Scientist: Which surface of the target, a phosphotyrosine protein phosphatase I domain-containing protein from the DPANN group, does this 64-residue minibinder cover?
The target sequence is MNKIKNILFVCKHNVFRSRIAEIFFNKFNKNENYIARSAGLIPGKNLVNSQVEVAKKLGLDLNGKPQPITLDLLRNTDLMVVVADDVPPKIFDNKKYGRTEYVWKITDDKTGSPEEIYNIIKKIEKKIKSFVESLK
The starting binder is EESIFLKLLKKGYTKKLLKEFKKLGKEYDKFVDENPDVDSDERQEEVFEKLAERLYKKLEKENQ

A model of the two together, with the target as the first chain:
Amino acid sequence: MNKIKNILFVCKHNVFRSRIAEIFFNKFNKNENYIARSAGLIPGKNLVNSQVEVAKKLGLDLNGKPQPITLDLLRNTDLMVVVADDVPPKIFDNKKYGRTEYVWKITDDKTGSPEEIYNIIKKIEKKIKSFVESLK
Amino acid sequence: EESIFLKLLKKGYTKKLLKEFKKLGKEYDKFVDENPDVDSDERQEEVFEKLAERLYKKLEKENQ
Repeated sequence: MNKIKNILFVCKHNVFRSRIAEIFFNKFNKNENYIARSAGLIPGKNLVNSQVEVAKKLGLDLNGKPQPITLDLLRNTDLMVVVADDVPPKIFDNKKYGRTEYVWKITDDKTGSPEEIYNIIKKIEKKIKSFVESLK
Repeated sequence: EESIFLKLLKKGYTKKLLKEFKKLGKEYDKFVDENPDVDSDERQEEVFEKLAERLYKKLEKENQ
């Protein structure tokens, strides 16, 4: 009986980057020993219309509720993946608490342009595909 | 030594803490947006930790 390992995808607000990562993980992952959640350092921010439209075009539903990083989430996390260039990972003390840490420096969209949003989503998709393949 | 972020989380998510933490988050976002040199993990950590320590001390005084 293998213990289920918990992955936590983290970005600043948990509306775009970490949410996209969680959705792609659930889509591509076939390793039943892992489950994923996502959270934000400062949860909640309005999505820009173009974020919603580009994601929908790619089959991604961004209507979930953002959640904060809580003690319960941290205590239950085995792997933390920071999907952001604006969240300082050291504040989580992952090494001290035995969490494996990954940091993907993904910039949030700045212009709201569909092309920029599309490129960010595709970067995250590529990272997730590699990440899933690396799981034992 | 436990980070100040974790110390704040141990106070629990009361309605008051959530409100104060959202204010901290807006201040952090504004600082990072207005200071493009805050682009390294170390610099971002310094800014966040100072704001979090200020909030932690404020909450400690109010609980006395």

Colleague: It covers a hydrophobic patch around the target's Leu41, Ile69 and Ile91, and reaches polar loop residues such as Lys12 and Asp86. All structures and effects here come from computation, with no experimental measurement. Each candidate is compared with the parent, the best design so far.

Scientist: What does Ser3→Thr do? This binder loop serine hydrogen-bonds to the backbone of the target's Ile91.

Colleague: It is predicted to be beneficial and is carried forward. Threonine keeps the hydrogen bond and also rests against Ile91, probably thanks to its extra methyl group.

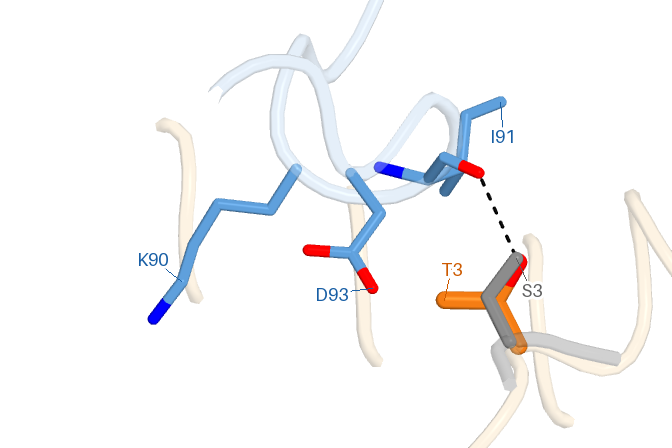
Ser3→Thr near the target's Lys90, Ile91 and Asp93, with the old side chain gray, the new one orange and target residues blue. Only one of the repeated predictions is pictured each time, with dashes for its possible hydrogen bonds; a bond that most other predictions lack is treated as absent in the text.

Scientist: What about Phe5→Ile with Pro36→Arg? In the binder's first helix, Phe5 touches the target's Leu41, Ile69, Ile91 and Phe92, while Pro36, in a loop, has no lasting contact.

Colleague: This candidate is superior by the score and becomes the parent. Ile5 touches only the target's Phe92, Arg36 approaches the like-charged Lys110, and the binder's Thr3 loses its contacts. The binder's Leu6 and Leu9 gain packing, so the helix may settle better, but neither replacement can be credited alone.

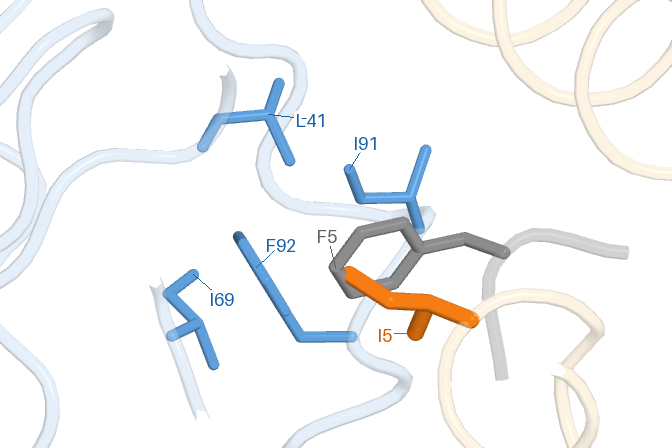
Phe5→Ile beside the target's Leu41, Ile69, Ile91 and Phe92.

Scientist: And Glu2→Tyr with Arg36→Lys? The binder's Glu2 only grazes the target's Lys96 and Tyr97, and Arg36 is near its Lys110.

Colleague: The pair is predicted to be strongly deleterious, so the parent stays. No reliable pose emerges, and such marginal original contacts do not explain why.

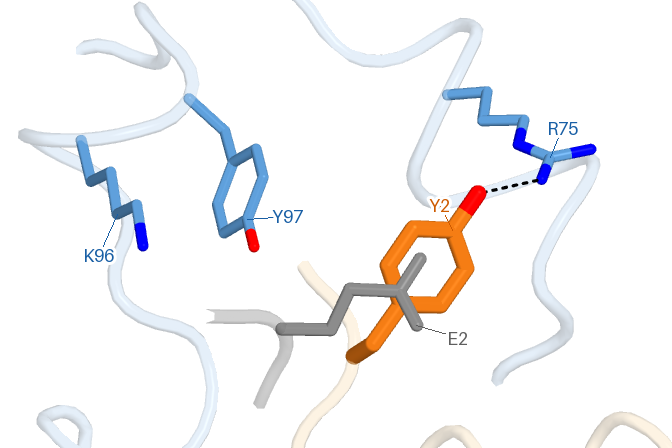
Glu2→Tyr near the target's Arg75, Lys96 and Tyr97.

Scientist: How do Leu8→Val and Asp39→Ile fare? Neither binder residue, in the first helix and a loop respectively, consistently touches the target.

Colleague: They are predicted to diminish binding greatly. Neither new side chain makes steady contact, yet the binder's Ile5 and Leu9 lose packing, even as Thr3 regains its hydrogen bond. Valine suits helices less well than leucine, so the effect may act through the binder's own structure.

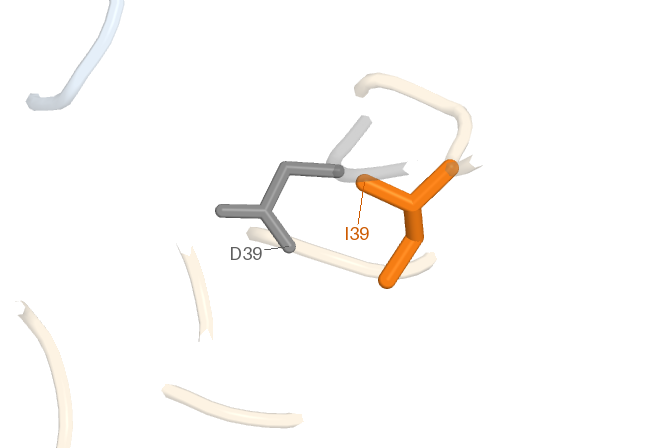
Asp39→Ile, with no target residue close enough to draw.

Scientist: What happens with Phe21→Leu and Arg36→Val? Phe21, in the binder's second helix, lies against the target's Pro43, and Arg36 neighbors its Lys110.

Colleague: The result is inferior by the score. Leu21 still meets Pro43 and Val36 makes no stable contact, while the binder's Tyr13 loses a hydrogen bond to the target's Ile69 backbone. Removing the like charge evidently does not make up for whatever the pair costs.

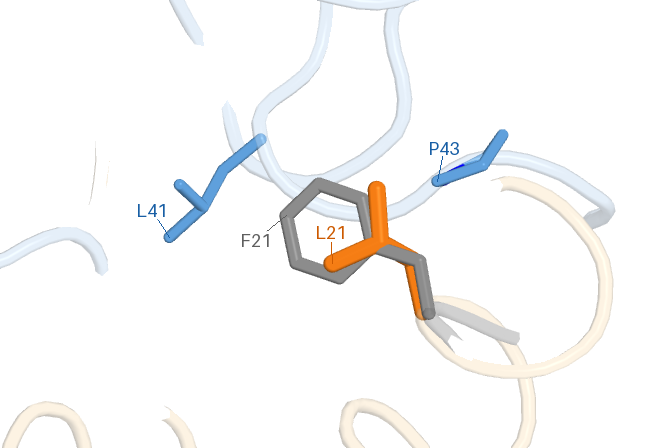
Phe21→Leu beside the target's Leu41 and Pro43.

Scientist: Take Asp29→Trp with Phe48→Leu. The binder's Asp29, in the second helix, forms a salt bridge with the target's Lys12 and a hydrogen bond with His13. Phe48, in the third helix, sits against the target's Leu41 and Ile91.

Colleague: Together they are predicted to destabilize the complex severely, and the binder cannot be placed with confidence. Losing the charge pair or shrinking the hydrophobic side chain could each contribute.

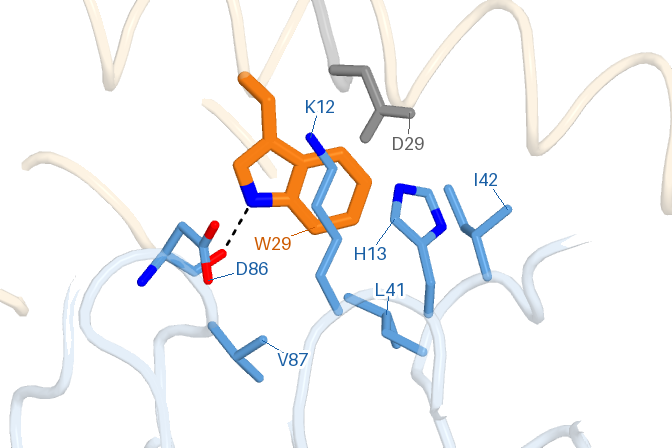
Asp29→Trp among the target's Lys12, His13, Leu41, Ile42, Asp86 and Val87.

Scientist: What of Asp29→Leu alone, at that same contact with the target's Lys12 and His13?

Colleague: It is predicted to be very harmful, again without a trustworthy pose. Leucine is similar in size to aspartate but can form neither a salt bridge nor a side-chain hydrogen bond, which suggests that the carboxylate matters.

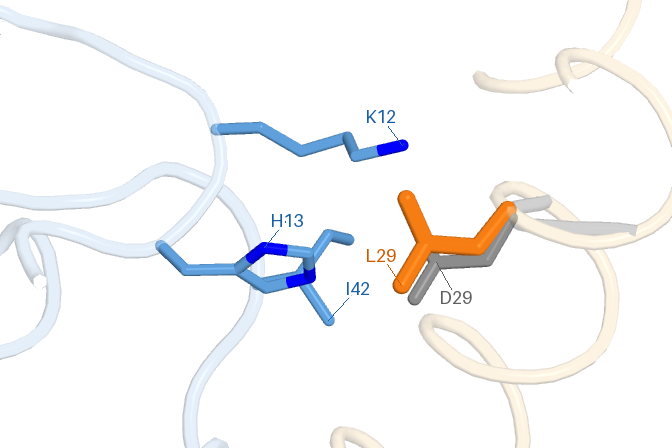
Asp29→Leu laid onto the parent's pose, near the target's Lys12, His13 and Ile42.

Scientist: And Phe48→Tyr with Glu49→Tyr? The binder's Phe48 contacts the target's Leu41 and Ile91, and Glu49 just brushes Ile91.

Colleague: This candidate is far inferior by the score, and its placement is uncertain. A hydroxyl at position 48 may be hard to bury among hydrophobic residues, though the neighboring tyrosine could also be responsible.

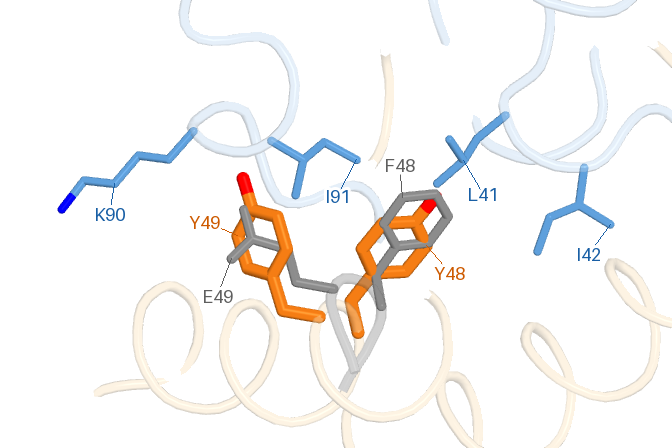
Phe48→Tyr and Glu49→Tyr near the target's Leu41, Ile42, Lys90 and Ile91.

Scientist: What does Tyr28→Val do? This tyrosine in the binder's second helix leans on the target's Lys12 and Ile42 and hydrogen-bonds to the Asp86 backbone.

Colleague: Binding is predicted to diminish sharply, with no dependable pose. Valine is probably too short to fill the space, and it has no hydroxyl to reach that backbone.

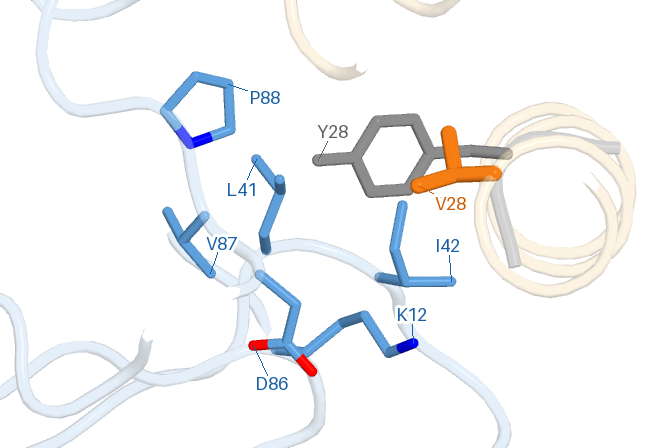
Tyr28→Val laid onto the parent's pose, among the target's Lys12, Leu41, Ile42, Asp86, Val87 and Pro88.

Scientist: How about Asp29→Phe, replacing the binder's partner for the target's Lys12 and His13 with a ring?

Colleague: That is predicted to be strongly deleterious. The ring does settle against the target's Lys12, Ile42 and Asp86, but the salt bridge and hydrogen bond disappear. As with leucine, a nonpolar side chain seems a poor substitute for the acid.

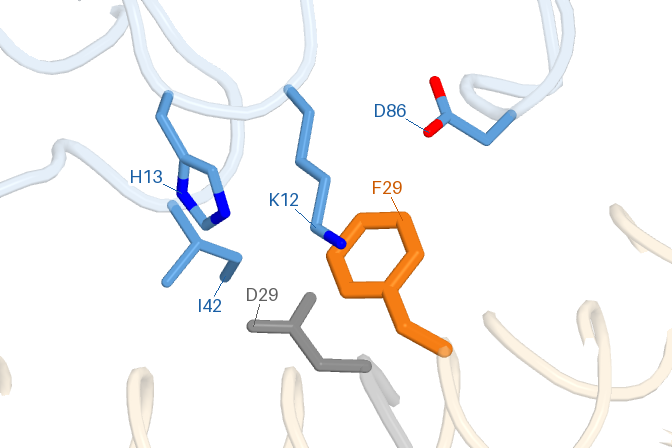
Asp29→Phe beside the target's Lys12, His13, Ile42 and Asp86.

Scientist: What about Ile5→Thr with Arg36→Lys? The binder's Ile5 touches the target's Phe92, and Arg36 lies near its Lys110.

Colleague: By the score, the candidate is much inferior. Thr5 shifts to the target's Ile91, Lys36 finds no regular partner, and the binder's Leu6 and Leu9 lose packing. Threonine may be too polar here, but Arg36→Lys also appeared in an earlier candidate that fell sharply, so the cause is unresolved.

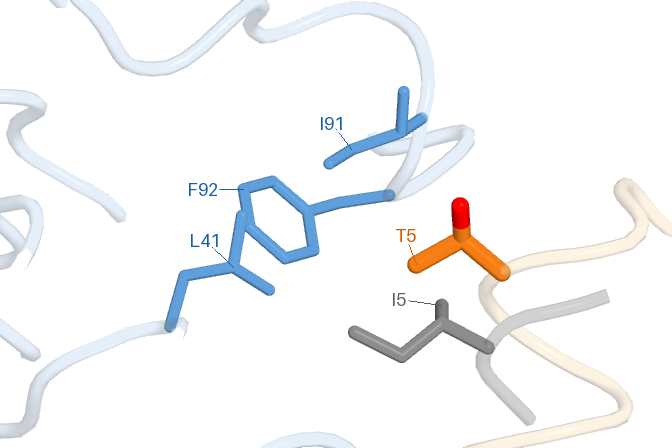
Ile5→Thr near the target's Leu41, Ile91 and Phe92.

Scientist: Consider Leu9→Trp with Lys22→Leu. Leu9, in the binder's first helix, nestles against the target's Ile69, Thr70, Leu71 and Leu74. Lys22, in the second, touches the target's Gly44.

Colleague: The pair is predicted to destabilize the complex substantially. Trp9 meets the target's Pro68 and Ile69 and hydrogen-bonds to the Ile69 backbone, but gives up Thr70, Leu71 and Leu74. Leu22 scarcely reaches the target's Pro43. The indole may be too bulky for leucine's niche, although its effect is not isolated.

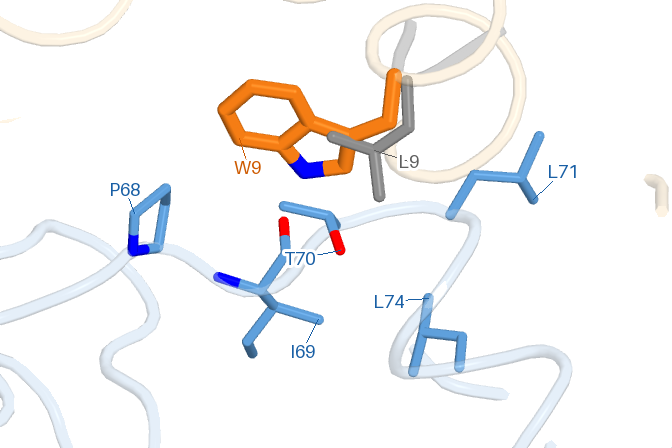
Leu9→Trp beside the target's Pro68, Ile69, Thr70, Leu71 and Leu74.

Scientist: And Glu2→Leu with Ile5→Leu? The binder's Glu2 skims the target's Lys96 and Tyr97, while Ile5 contacts its Phe92.

Colleague: They are predicted to be harmful. Leu2 hardly touches the target's Tyr97, and Leu5 reaches both Ile91 and Phe92, but the binder's Leu9 loses the target's Ile69 and Leu74. A gain at one turn of the helix may come at the expense of the next.

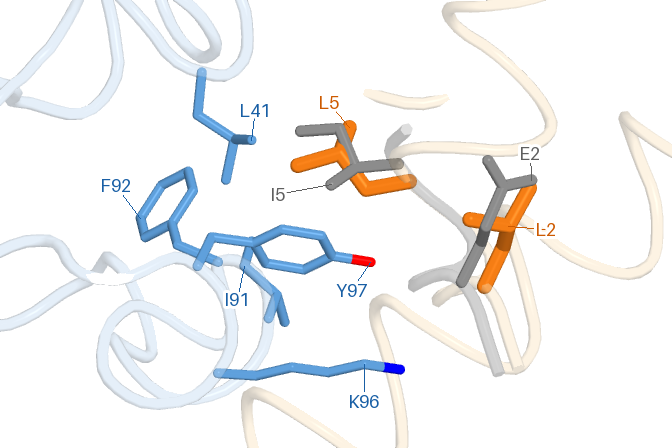
Ile5→Leu and Glu2→Leu near the target's Leu41, Ile91, Phe92, Lys96 and Tyr97.

Scientist: What follows from Tyr28→Phe with Phe48→Trp? The binder's Tyr28 touches the target's Lys12 and Ile42 and bonds to the Asp86 backbone, while Phe48 covers its Leu41 and Ile91.

Colleague: A large loss of binding is predicted. Phe28 loses the hydrogen bond and touches the target's Pro88 instead, Trp48 adds the target's Ile42, and the binder's Asp29 no longer bonds to His13. The missing hydroxyl or the larger ring could disturb this polar network.

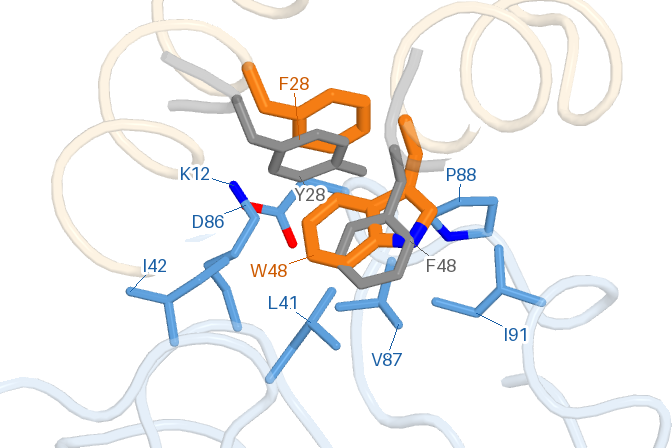
Tyr28→Phe and Phe48→Trp among the target's Lys12, Leu41, Ile42, Asp86, Val87, Pro88 and Ile91.

Scientist: How do Val32→Thr and Gln44→Leu fare? Val32, in the binder's second helix, lightly touches the target's Lys12 and Asp86. Gln44, in the third, hydrogen-bonds to the target's Asp85 backbone and lies against Asp86 and Pro88.

Colleague: They are predicted to boost binding, giving a new parent. Thr32 hydrogen-bonds to the target's Lys12 and contacts Asp86, while Leu44 keeps glutamine's packing without its hydrogen bond. A hydroxyl plausibly suits the lysine, and leucine the proline ring, but their contributions cannot be separated.

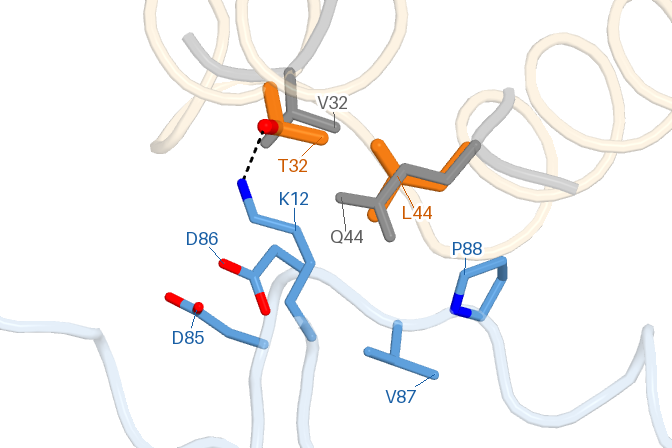
Gln44→Leu and Val32→Thr near the target's Lys12, Asp85, Asp86, Val87 and Pro88.

Scientist: What about Val38→Asp with Asp39→Leu? Neither of these binder loop residues has a persistent target contact.

Colleague: The pair is predicted to be helpful and is kept. Asp38 still makes no steady contact, and Leu39 only brushes the target's Asp85 and Asp86. Elsewhere, the binder's Thr3 and Ile5 engage the target's Ile91, while Lys22 and Glu45 lose some packing. Moving an acid away from the target's aspartates may help, but the contacts give no clear explanation.

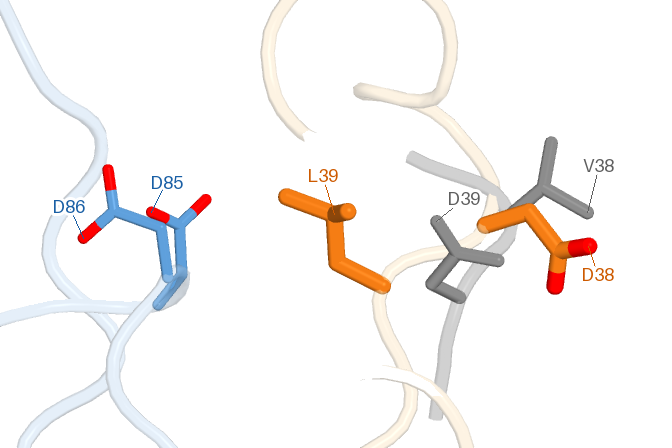
Asp39→Leu and Val38→Asp near the target's Asp85 and Asp86.

Scientist: Which design is best overall?

Colleague: That last candidate, which is far superior to the start by the score and has a confidently modelled interface. It carries Ser3→Thr, Phe5→Ile, Val32→Thr, Pro36→Arg, Val38→Asp, Asp39→Leu and Gln44→Leu.
Its sequence is EETIILKLLKKGYTKKLLKEFKKLGKEYDKFTDENRDDLSDERLEEVFEKLAERLYKKLEKENQ

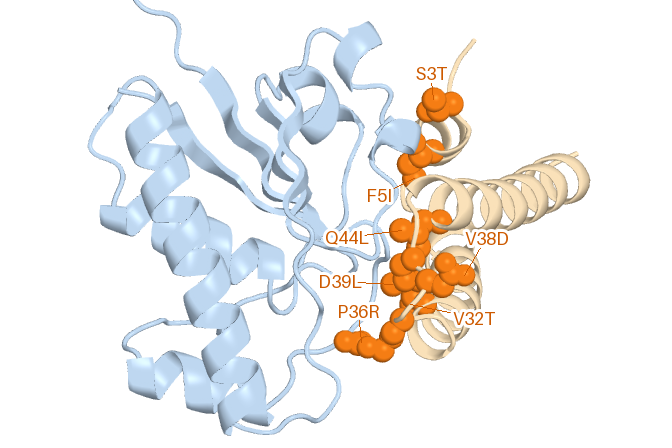
The final complex, with the target pale blue, the binder pale orange and side chains that differ from the start as orange spheres.

Scientist: So what does this target want from a binder?

Colleague: The predictions most clearly favor the binder's Asp29, an acid facing the target's Lys12 and His13, and Tyr28, a ring whose hydroxyl reaches the Asp86 backbone. Threonine is preferred to serine at position 3, against the target's Ile91.

With less certainty, since these changed in pairs, they favor hydrophobic side chains of fitting size: Ile5 and Phe48 by the target's Ile91, Leu9 by Ile69 and Leu71, Phe21 by Pro43, and Leu44 by Pro88. The best design also has Thr32 bonding to the target's Lys12 and Arg36 to its Asp108 backbone.

They argue against nonpolar residues at binder position 29 and a small one at 28, and suggest caution with extra bulk at 9 or 48, where a new contact need not repay what is lost.